Changing a minibinder against a Desulfurella PAS domain protein

The target is a PAS domain S-box-containing protein from Desulfurella.

Target sequence: MSQNCQILEAIFNGVGDGILFCDVGGIIKIWSRGCEKIFGYSSSEAIGQSLDIIIPEKYRKRHWDGFFSAVKSKSSKYSDDLLSVPAIGKNNKSLSIDFSIAIVEQDSKLLGFGAIIRDATKSFLEKKQLKNEIEELKNKLKQFKEDV

Starting binder: DDEEDPDETLDEQLDDLNFAMGMAMFSGSDRLEARARRMARRVMRRNGLTVAQLKDRTGRPDSILFGDLKDQ

The two are predicted to dock like this:
Amino acid sequence: MSQNCQILEAIFNGVGDGILFCDVGGIIKIWSRGCEKIFGYSSSEAIGQSLDIIIPEKYRKRHWDGFFSAVKSKSSKYSDDLLSVPAIGKNNKSLSIDFSIAIVEQDSKLLGFGAIIRDATKSFLEKKQLKNEIEELKNKLKQFKEDV
Amino acid sequence: DDEEDPDETLDEQLDDLNFAMGMAMFSGSDRLEARARRMARRVMRRNGLTVAQLKDRTGRPDSILFGDLKDQ
């Protein structure tokens, strides 16, 4: 194994963000230590499974519609954009994730998709709580002014 | 696509929208982009939101998918 391969492997296992790869059928083939922490599945539990294990049941149909569209198009108009979606982990733990996608090709053949995933659950909930508090304060100020 | 649930909260509608936007952006599909924009307009109408409020509530204010939306 080359020194560069050893360095990449150390980065892969050392970062807190998740790194996964799935094939064109949506079967998980690579599942980093970050994915284990975020989603609660070990690599041995996740590898060989469908992406369904991280997708809320109500969204699975829409997910596969989008996934197969991506396989057919081989195009990513928005590859540099972060995508933000609800997700689930082990035992139906509710999550919010930010992610970016890499199209993985070899010899002009699509092998699948890689993803870098950040757990945004805490940040999302804190932002939501702050917005609710701001709205309540605005309503109290409006009510106070109207009482004058 | 999805049937509208009349008891659906704004937060649930935003989750649905964020997922639809994510799949549209991931796929690059014009069809899925159009669907996501229709969902966004529906959320705005149901909840009395401006485009600015919708951008703020989704957490994705700079998404190009909002570019064709207009306040009602």

All structures and effects on binding here are computed predictions, not measurements.

Round 1 takes the starting binder as its parent. With M25Y, predicted binding comes out about equal. Both residues lie on helix 1 against the target's Y78, D81 and L83, and the tyrosine variant adds a backbone hydrogen bond to target S76, while binder A20 loses target R62. There seems to be room for a ring but little reward, so M25 stays.

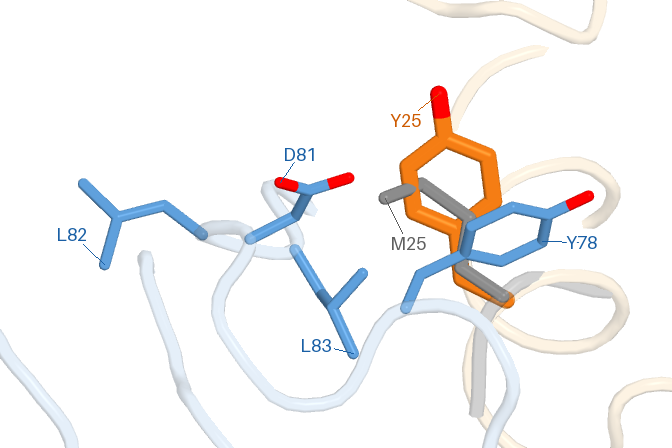
M25Y beside target Y78, D81 and L83, with the old side chain gray, the new one orange and target residues blue. Here and below, any dashes link polar atoms that lie close in one sampled model; the description keeps to bonds found in a majority of the models.

In round 2, grafting D1E onto the parent leaves its modelled grip unchanged. Neither acid makes steady contact from the N-terminal loop. Binder D56 loses its salt bridge to target K131 at no evident cost, and the parent stays.

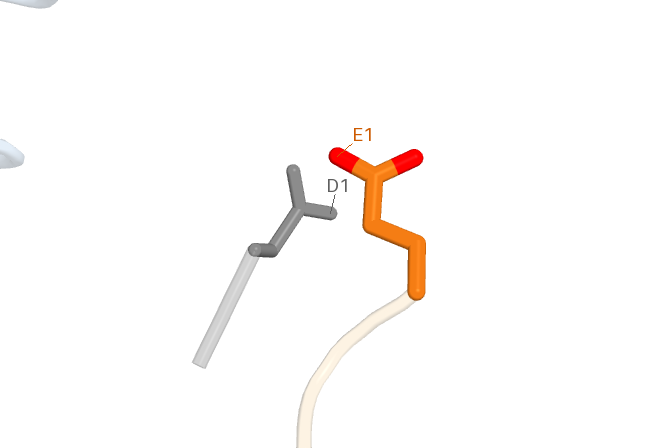
D1E, with the old binder laid onto the new pose and no target residue close enough to draw.

Should D11R, M25T, F26N and R60L be made, as in round 3, recognition of the target is expected to deteriorate. The variant cannot be placed reliably, so only the old contacts offer clues. Binder D11 pairs with target K128, M25 and R60 both touch target L83, and F26 nestles among target F67, A70, I101 and F113. Asparagine probably suits that greasy patch poorly, but any of the changes could contribute. None is kept.

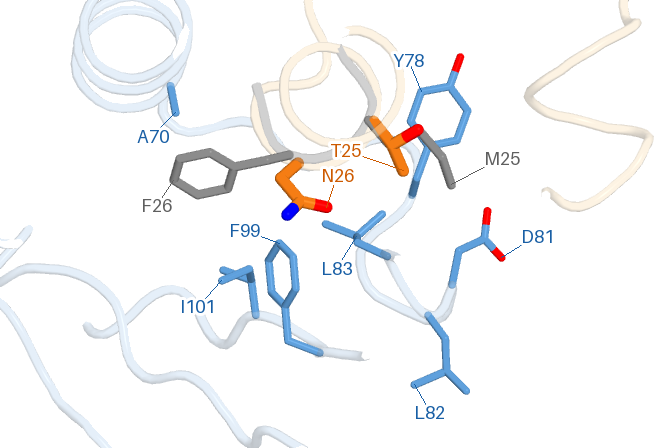
F26N and M25T laid onto the parent's pose, near target A70, Y78, L83 and I101.

Round 4 combines E12K, D16F and R60K, which are predicted to make the binder stick much less tightly. Again, no trustworthy complex emerges. In the parent, E12 grazes target Y59, D16 pairs with target K58 and hydrogen bonds to Y59, and R60 bonds to the backbone of target L82. Phenylalanine cannot supply aspartate's polar side-chain contacts, and lysine has less reach than arginine. Either may matter, and the set is dropped.

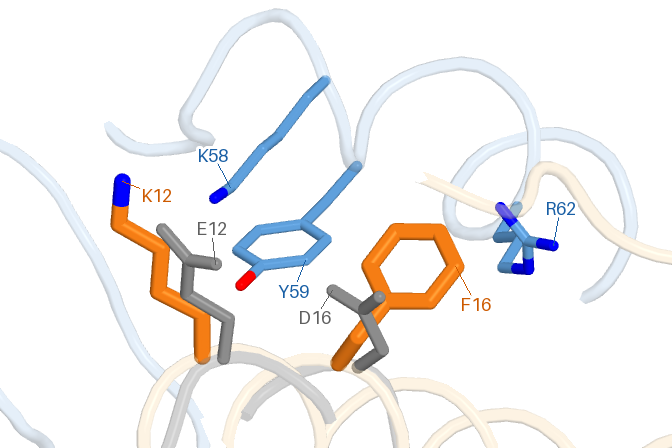
D16F and E12K beside target K58, Y59 and R62.

With F19A in round 5, computed binding comes out weaker than the parent's. This helix 1 ring sits among target I55, Y59, R62, H63, V85 and P86, and without it the binder's placement is uncertain. A methyl group presumably cannot fill such a broad pocket, so F19 stays.

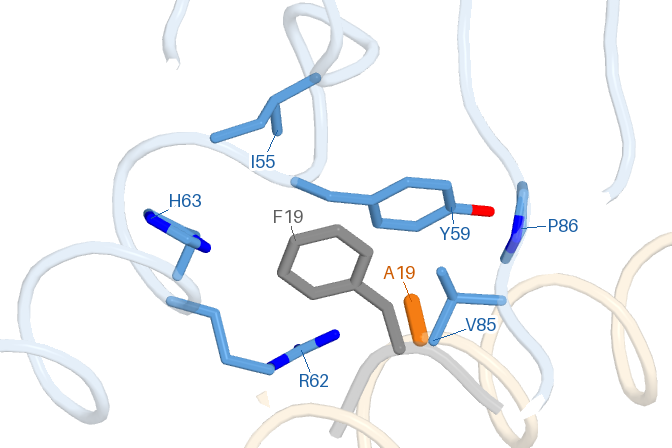
F19A among target I55, Y59, H63, V85 and P86.

Round 6 grafts on D2E, D16N and E33I, leaving the predicted grip about the same. Binder position 2 has no steady contact either way. N16 keeps the hydrogen bonds to target Y59 but loses the salt bridge to K58. On helix 2, I33 gives up the salt bridge to target K77 and only brushes Y78. These charge pairs look dispensable here, though the changes are not adopted.

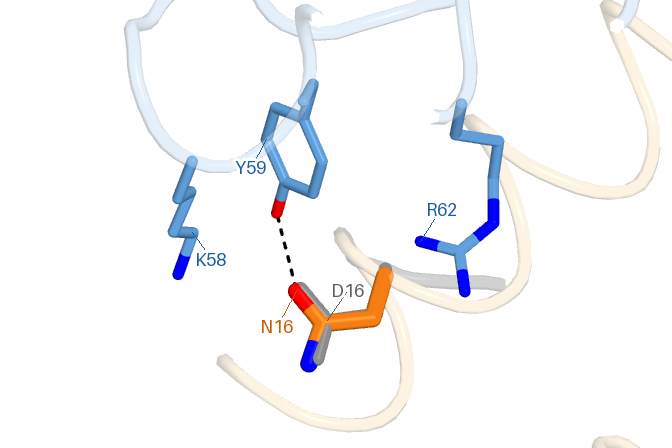
D16N beside target K58, Y59 and R62.

Should D62N be made, as in round 7, recognition is predicted to improve greatly. The loop aspartate has no steady partner, whereas asparagine rests on target S84 and hydrogen bonds to its backbone. Nearby, binder R60 gains a hydrogen bond to target S96 and packing against V85 and F124, although binder D11 loses its salt bridge. An amide can donate hydrogen bonds where a carboxylate cannot, which may help seat the loop. This becomes the parent.

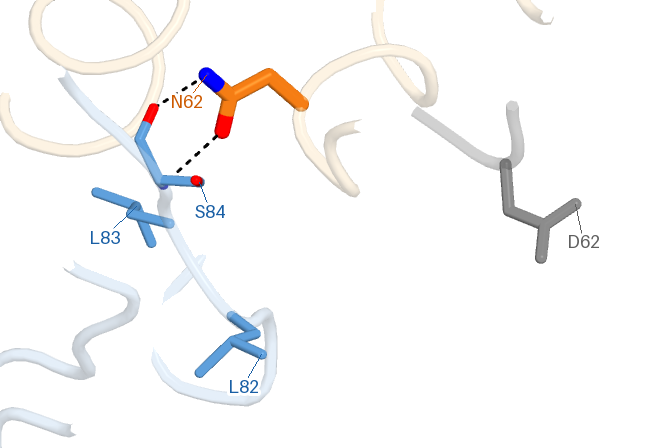
D62N near target L82, L83 and S84, with the old binder laid onto the new pose.

Put simply, round 8's N18Q, M39L, R57K and R60M make the modelled binder stick far less tightly. Q18 gains a hydrogen bond to the backbone of target S84, but binder N62 loses its own. L39 lets go of target R62, and K57 still only skims target K131. M60 keeps none of arginine's contacts with target S84, V85, S96 and F124. A disrupted loop is a plausible cause, though not isolated, and the parent stays.

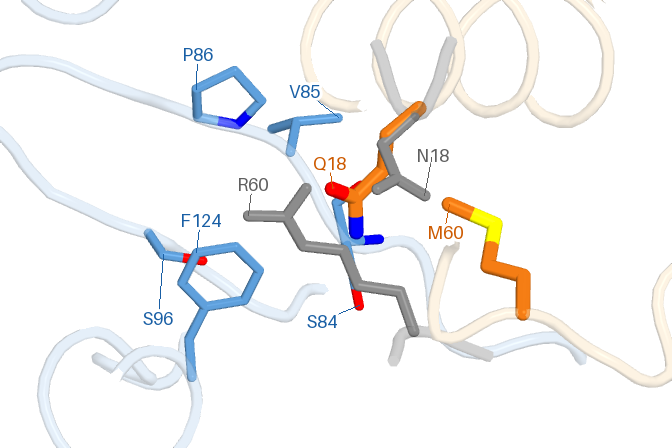
R60M and N18Q near target S84, V85, S96 and F124.

With D2Q, F19L and M39T in round 9, predicted binding comes out weaker. Q2 loses the salt bridge that D2 makes to target R62 in this parent, and T39 hardly reaches that arginine. L19 still touches target Y59, R62 and V85 but misses I55, H63 and P86. As with alanine, the pocket may be underfilled. The set is discarded.

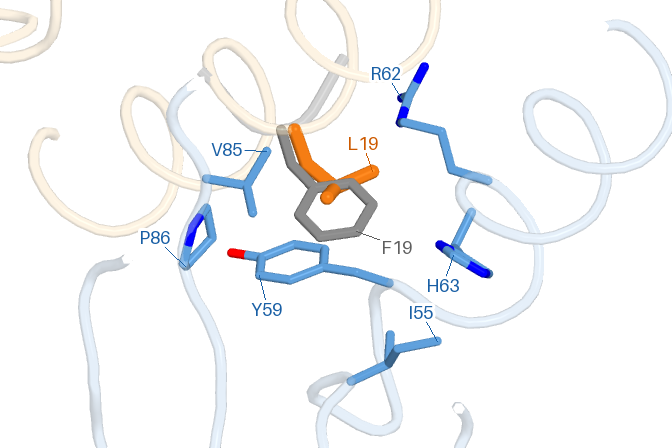
F19L among target I55, Y59, R62, H63, V85 and P86.

In round 10, grafting M23D onto the parent loosens its computed grip. Methionine stretches from helix 1 across target R62, H63 and G66, while aspartate only grazes R62 and H63. Binder F19 and A20 also lose target R62. Even beside an arginine, nonpolar coverage seems worth more than a short acid, so M23 stays.

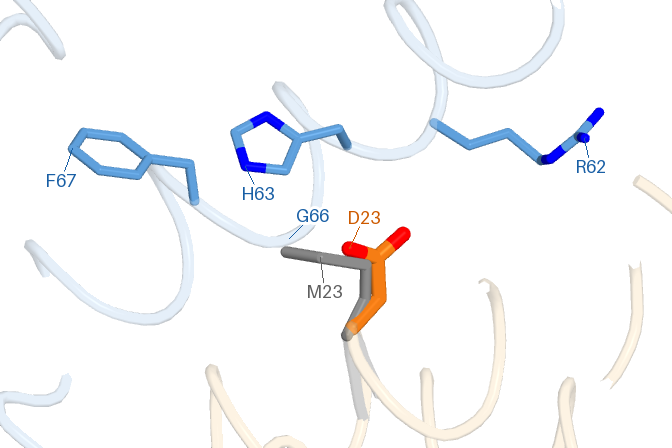
M23D beside target R62, H63, G66 and F67.

Should round 11's D16L, M23H and R60Y be made, recognition is expected to deteriorate sharply. The changes replace side chains that engage target K58 and Y59, the surface around H63, and S84 and S96, respectively. With no dependable arrangement for the variant, their effects cannot be told apart. None carries forward.

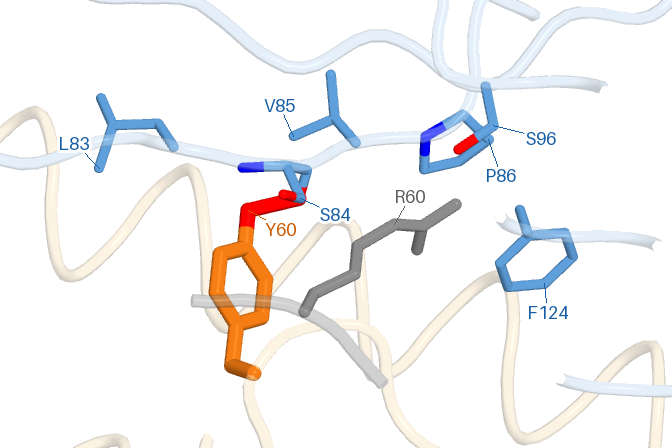
R60Y near target S84, V85, S96 and F124.

Round 12 brings G22A, S63A, F66L and G67D, and the binder is predicted to stick much as before. On helix 1, A22 lightly touches target L83, S84 and V85, little more than glycine does. The changed loop positions make no steady contact before or after. Binder R60 gains a hydrogen bond to the backbone of target V85, but the parent stays.

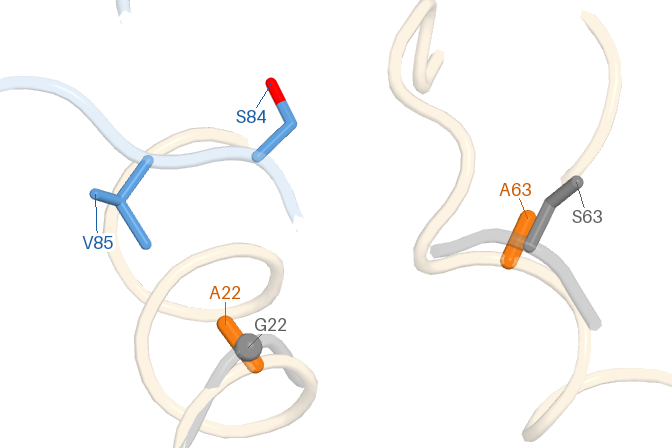
G22A and S63A, with target S84 and V85.

With F26P in round 13, modelled binding comes out weaker. Proline touches target L83 and I101 but leaves F67, A70 and F113, and the neighbouring binder S27 rearranges its contacts. Lost hydrophobic bulk is a likely reason, and proline may also distort helix 1 because it lacks a backbone NH. F26 stays.

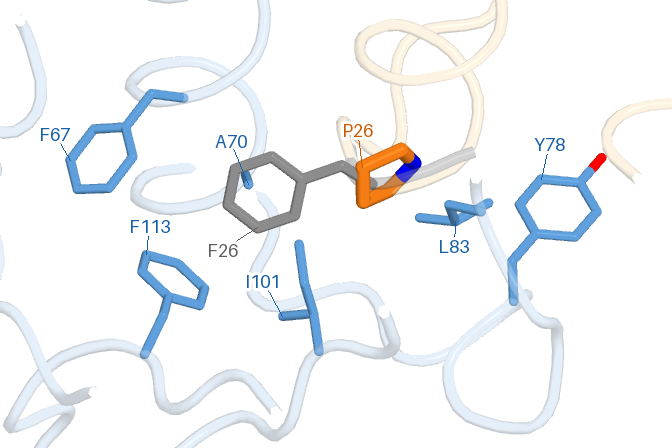
F26P among target F67, A70, L83, I101 and F113.

Grafting on D2F, D11L, M25K and L65V in round 14 greatly loosens the predicted grip. F2 loses the salt bridge to target R62, while L11 remains marginal near target K128. K25 holds target Y78 and D81 but loses L83, and binder V65 and E33 no longer pack against Y78. Thinner nonpolar cover around that target tyrosine may contribute. The set is dropped.

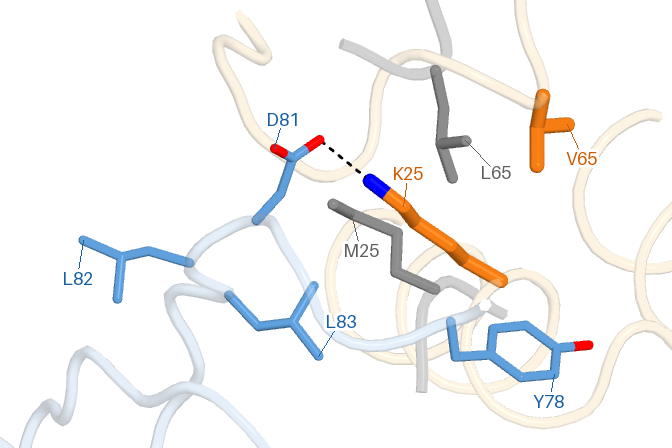
M25K and L65V near target Y78, D81, L82 and L83.

Should N18A, F19W and V43I be made, as in round 15, recognition is predicted to improve. W19 keeps target I55, Y59, H63, V85 and P86, gives up R62, and hydrogen bonds to the P86 backbone. A18 makes only glancing contact, I43 on helix 2 makes no steady contact, and binder E8 gains a salt bridge to target K58. A larger ring with an NH donor is an attractive explanation, consistent with the alanine and leucine results, but tryptophan is not tested alone. This variant becomes the parent.

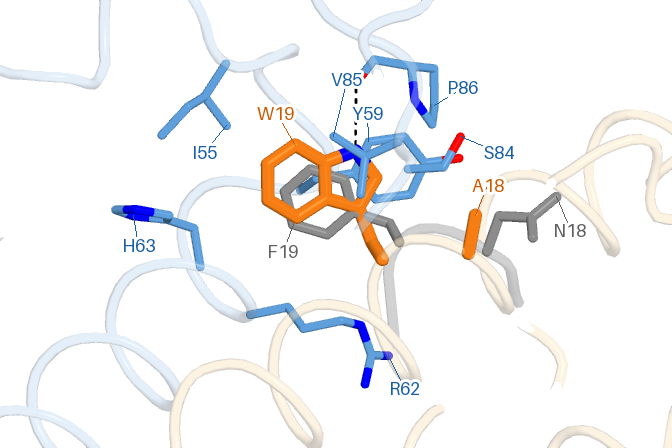
F19W and N18A among target I55, Y59, H63, S84, V85 and P86.

In round 16, E8Q, G22A, F66L and G67D make the modelled binder stick more tightly. Q8 gives up the salt bridge to target K58, A22 brushes target V85 as well as L83, and L66 and D67 find no steady partner. Binder W19 gains target P56. The contacts do not clearly explain the gain, and G22A, F66L and G67D were part of a neutral set in round 12, so context may matter. All four carry forward.

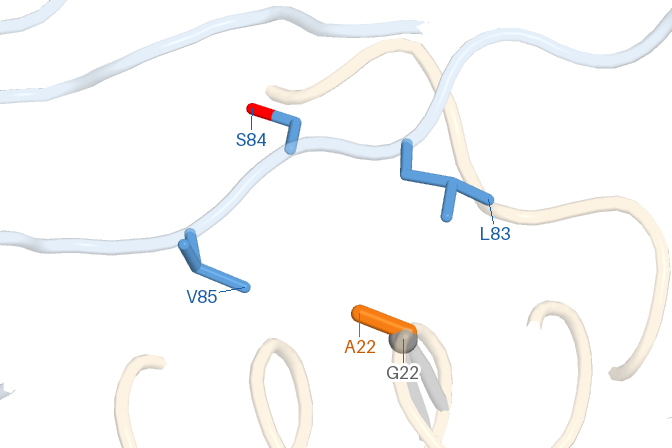
G22A beside target L83, S84 and V85.

With D16Q in round 17, predicted binding comes out about equal to the parent's. Glutamine still lies against target Y59 but loses the hydrogen bonds to it and the salt bridge to K58. Binder D11 gains a salt bridge to target K128, perhaps compensating. D16 stays.

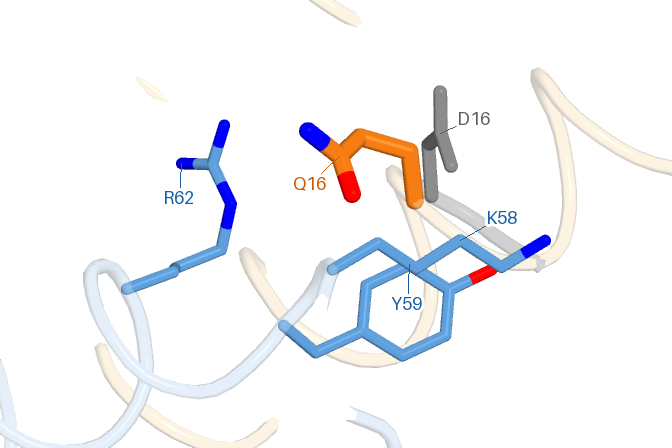
D16Q beside target K58, Y59 and R62.

The best design is therefore the round 16 binder, which carries E8Q, N18A, F19W, G22A, V43I, D62N, F66L and G67D. It has a confidently modelled interface and is predicted to bind far better than the start.

Final binder: DDEEDPDQTLDEQLDDLAWAMAMAMFSGSDRLEARARRMARRIMRRNGLTVAQLKDRTGRPNSILLDDLKDQ

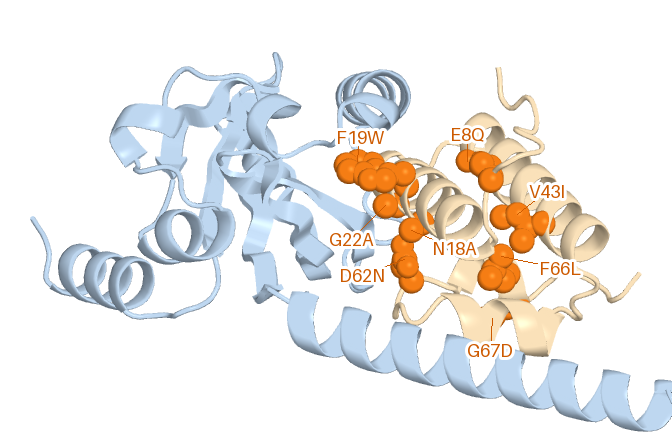
The final complex, with the target pale blue, the binder pale orange and side chains that differ from the start as orange spheres.

Against this target, the predictions favor a bulky, nonpolar face on helix 1. That means a large aromatic at binder position 19 for the pocket around target Y59, H63 and P86, methionine at 23 across target R62 and G66, and phenylalanine at 26 against target F67, I101 and F113. Position 25 accepts methionine or tyrosine beside target Y78 and L83.

In the binder's loop, they favor arginine at 60, bonding to target S84, V85 and S96. Every variant replacing it fares worse, though always alongside other changes. Asparagine is strongly preferred to aspartate at 62, possibly for shaping the loop, since its own contact is no longer steady in the final model.

Individual salt bridges look more negotiable, and binder position 16 tolerates asparagine or glutamine. The predictions argue against shrinking 19, putting aspartate at 23 or placing proline at 26. Less certainly, because the evidence comes from combined changes, they also disfavor hydrophobic residues at 16 and lysine at 25.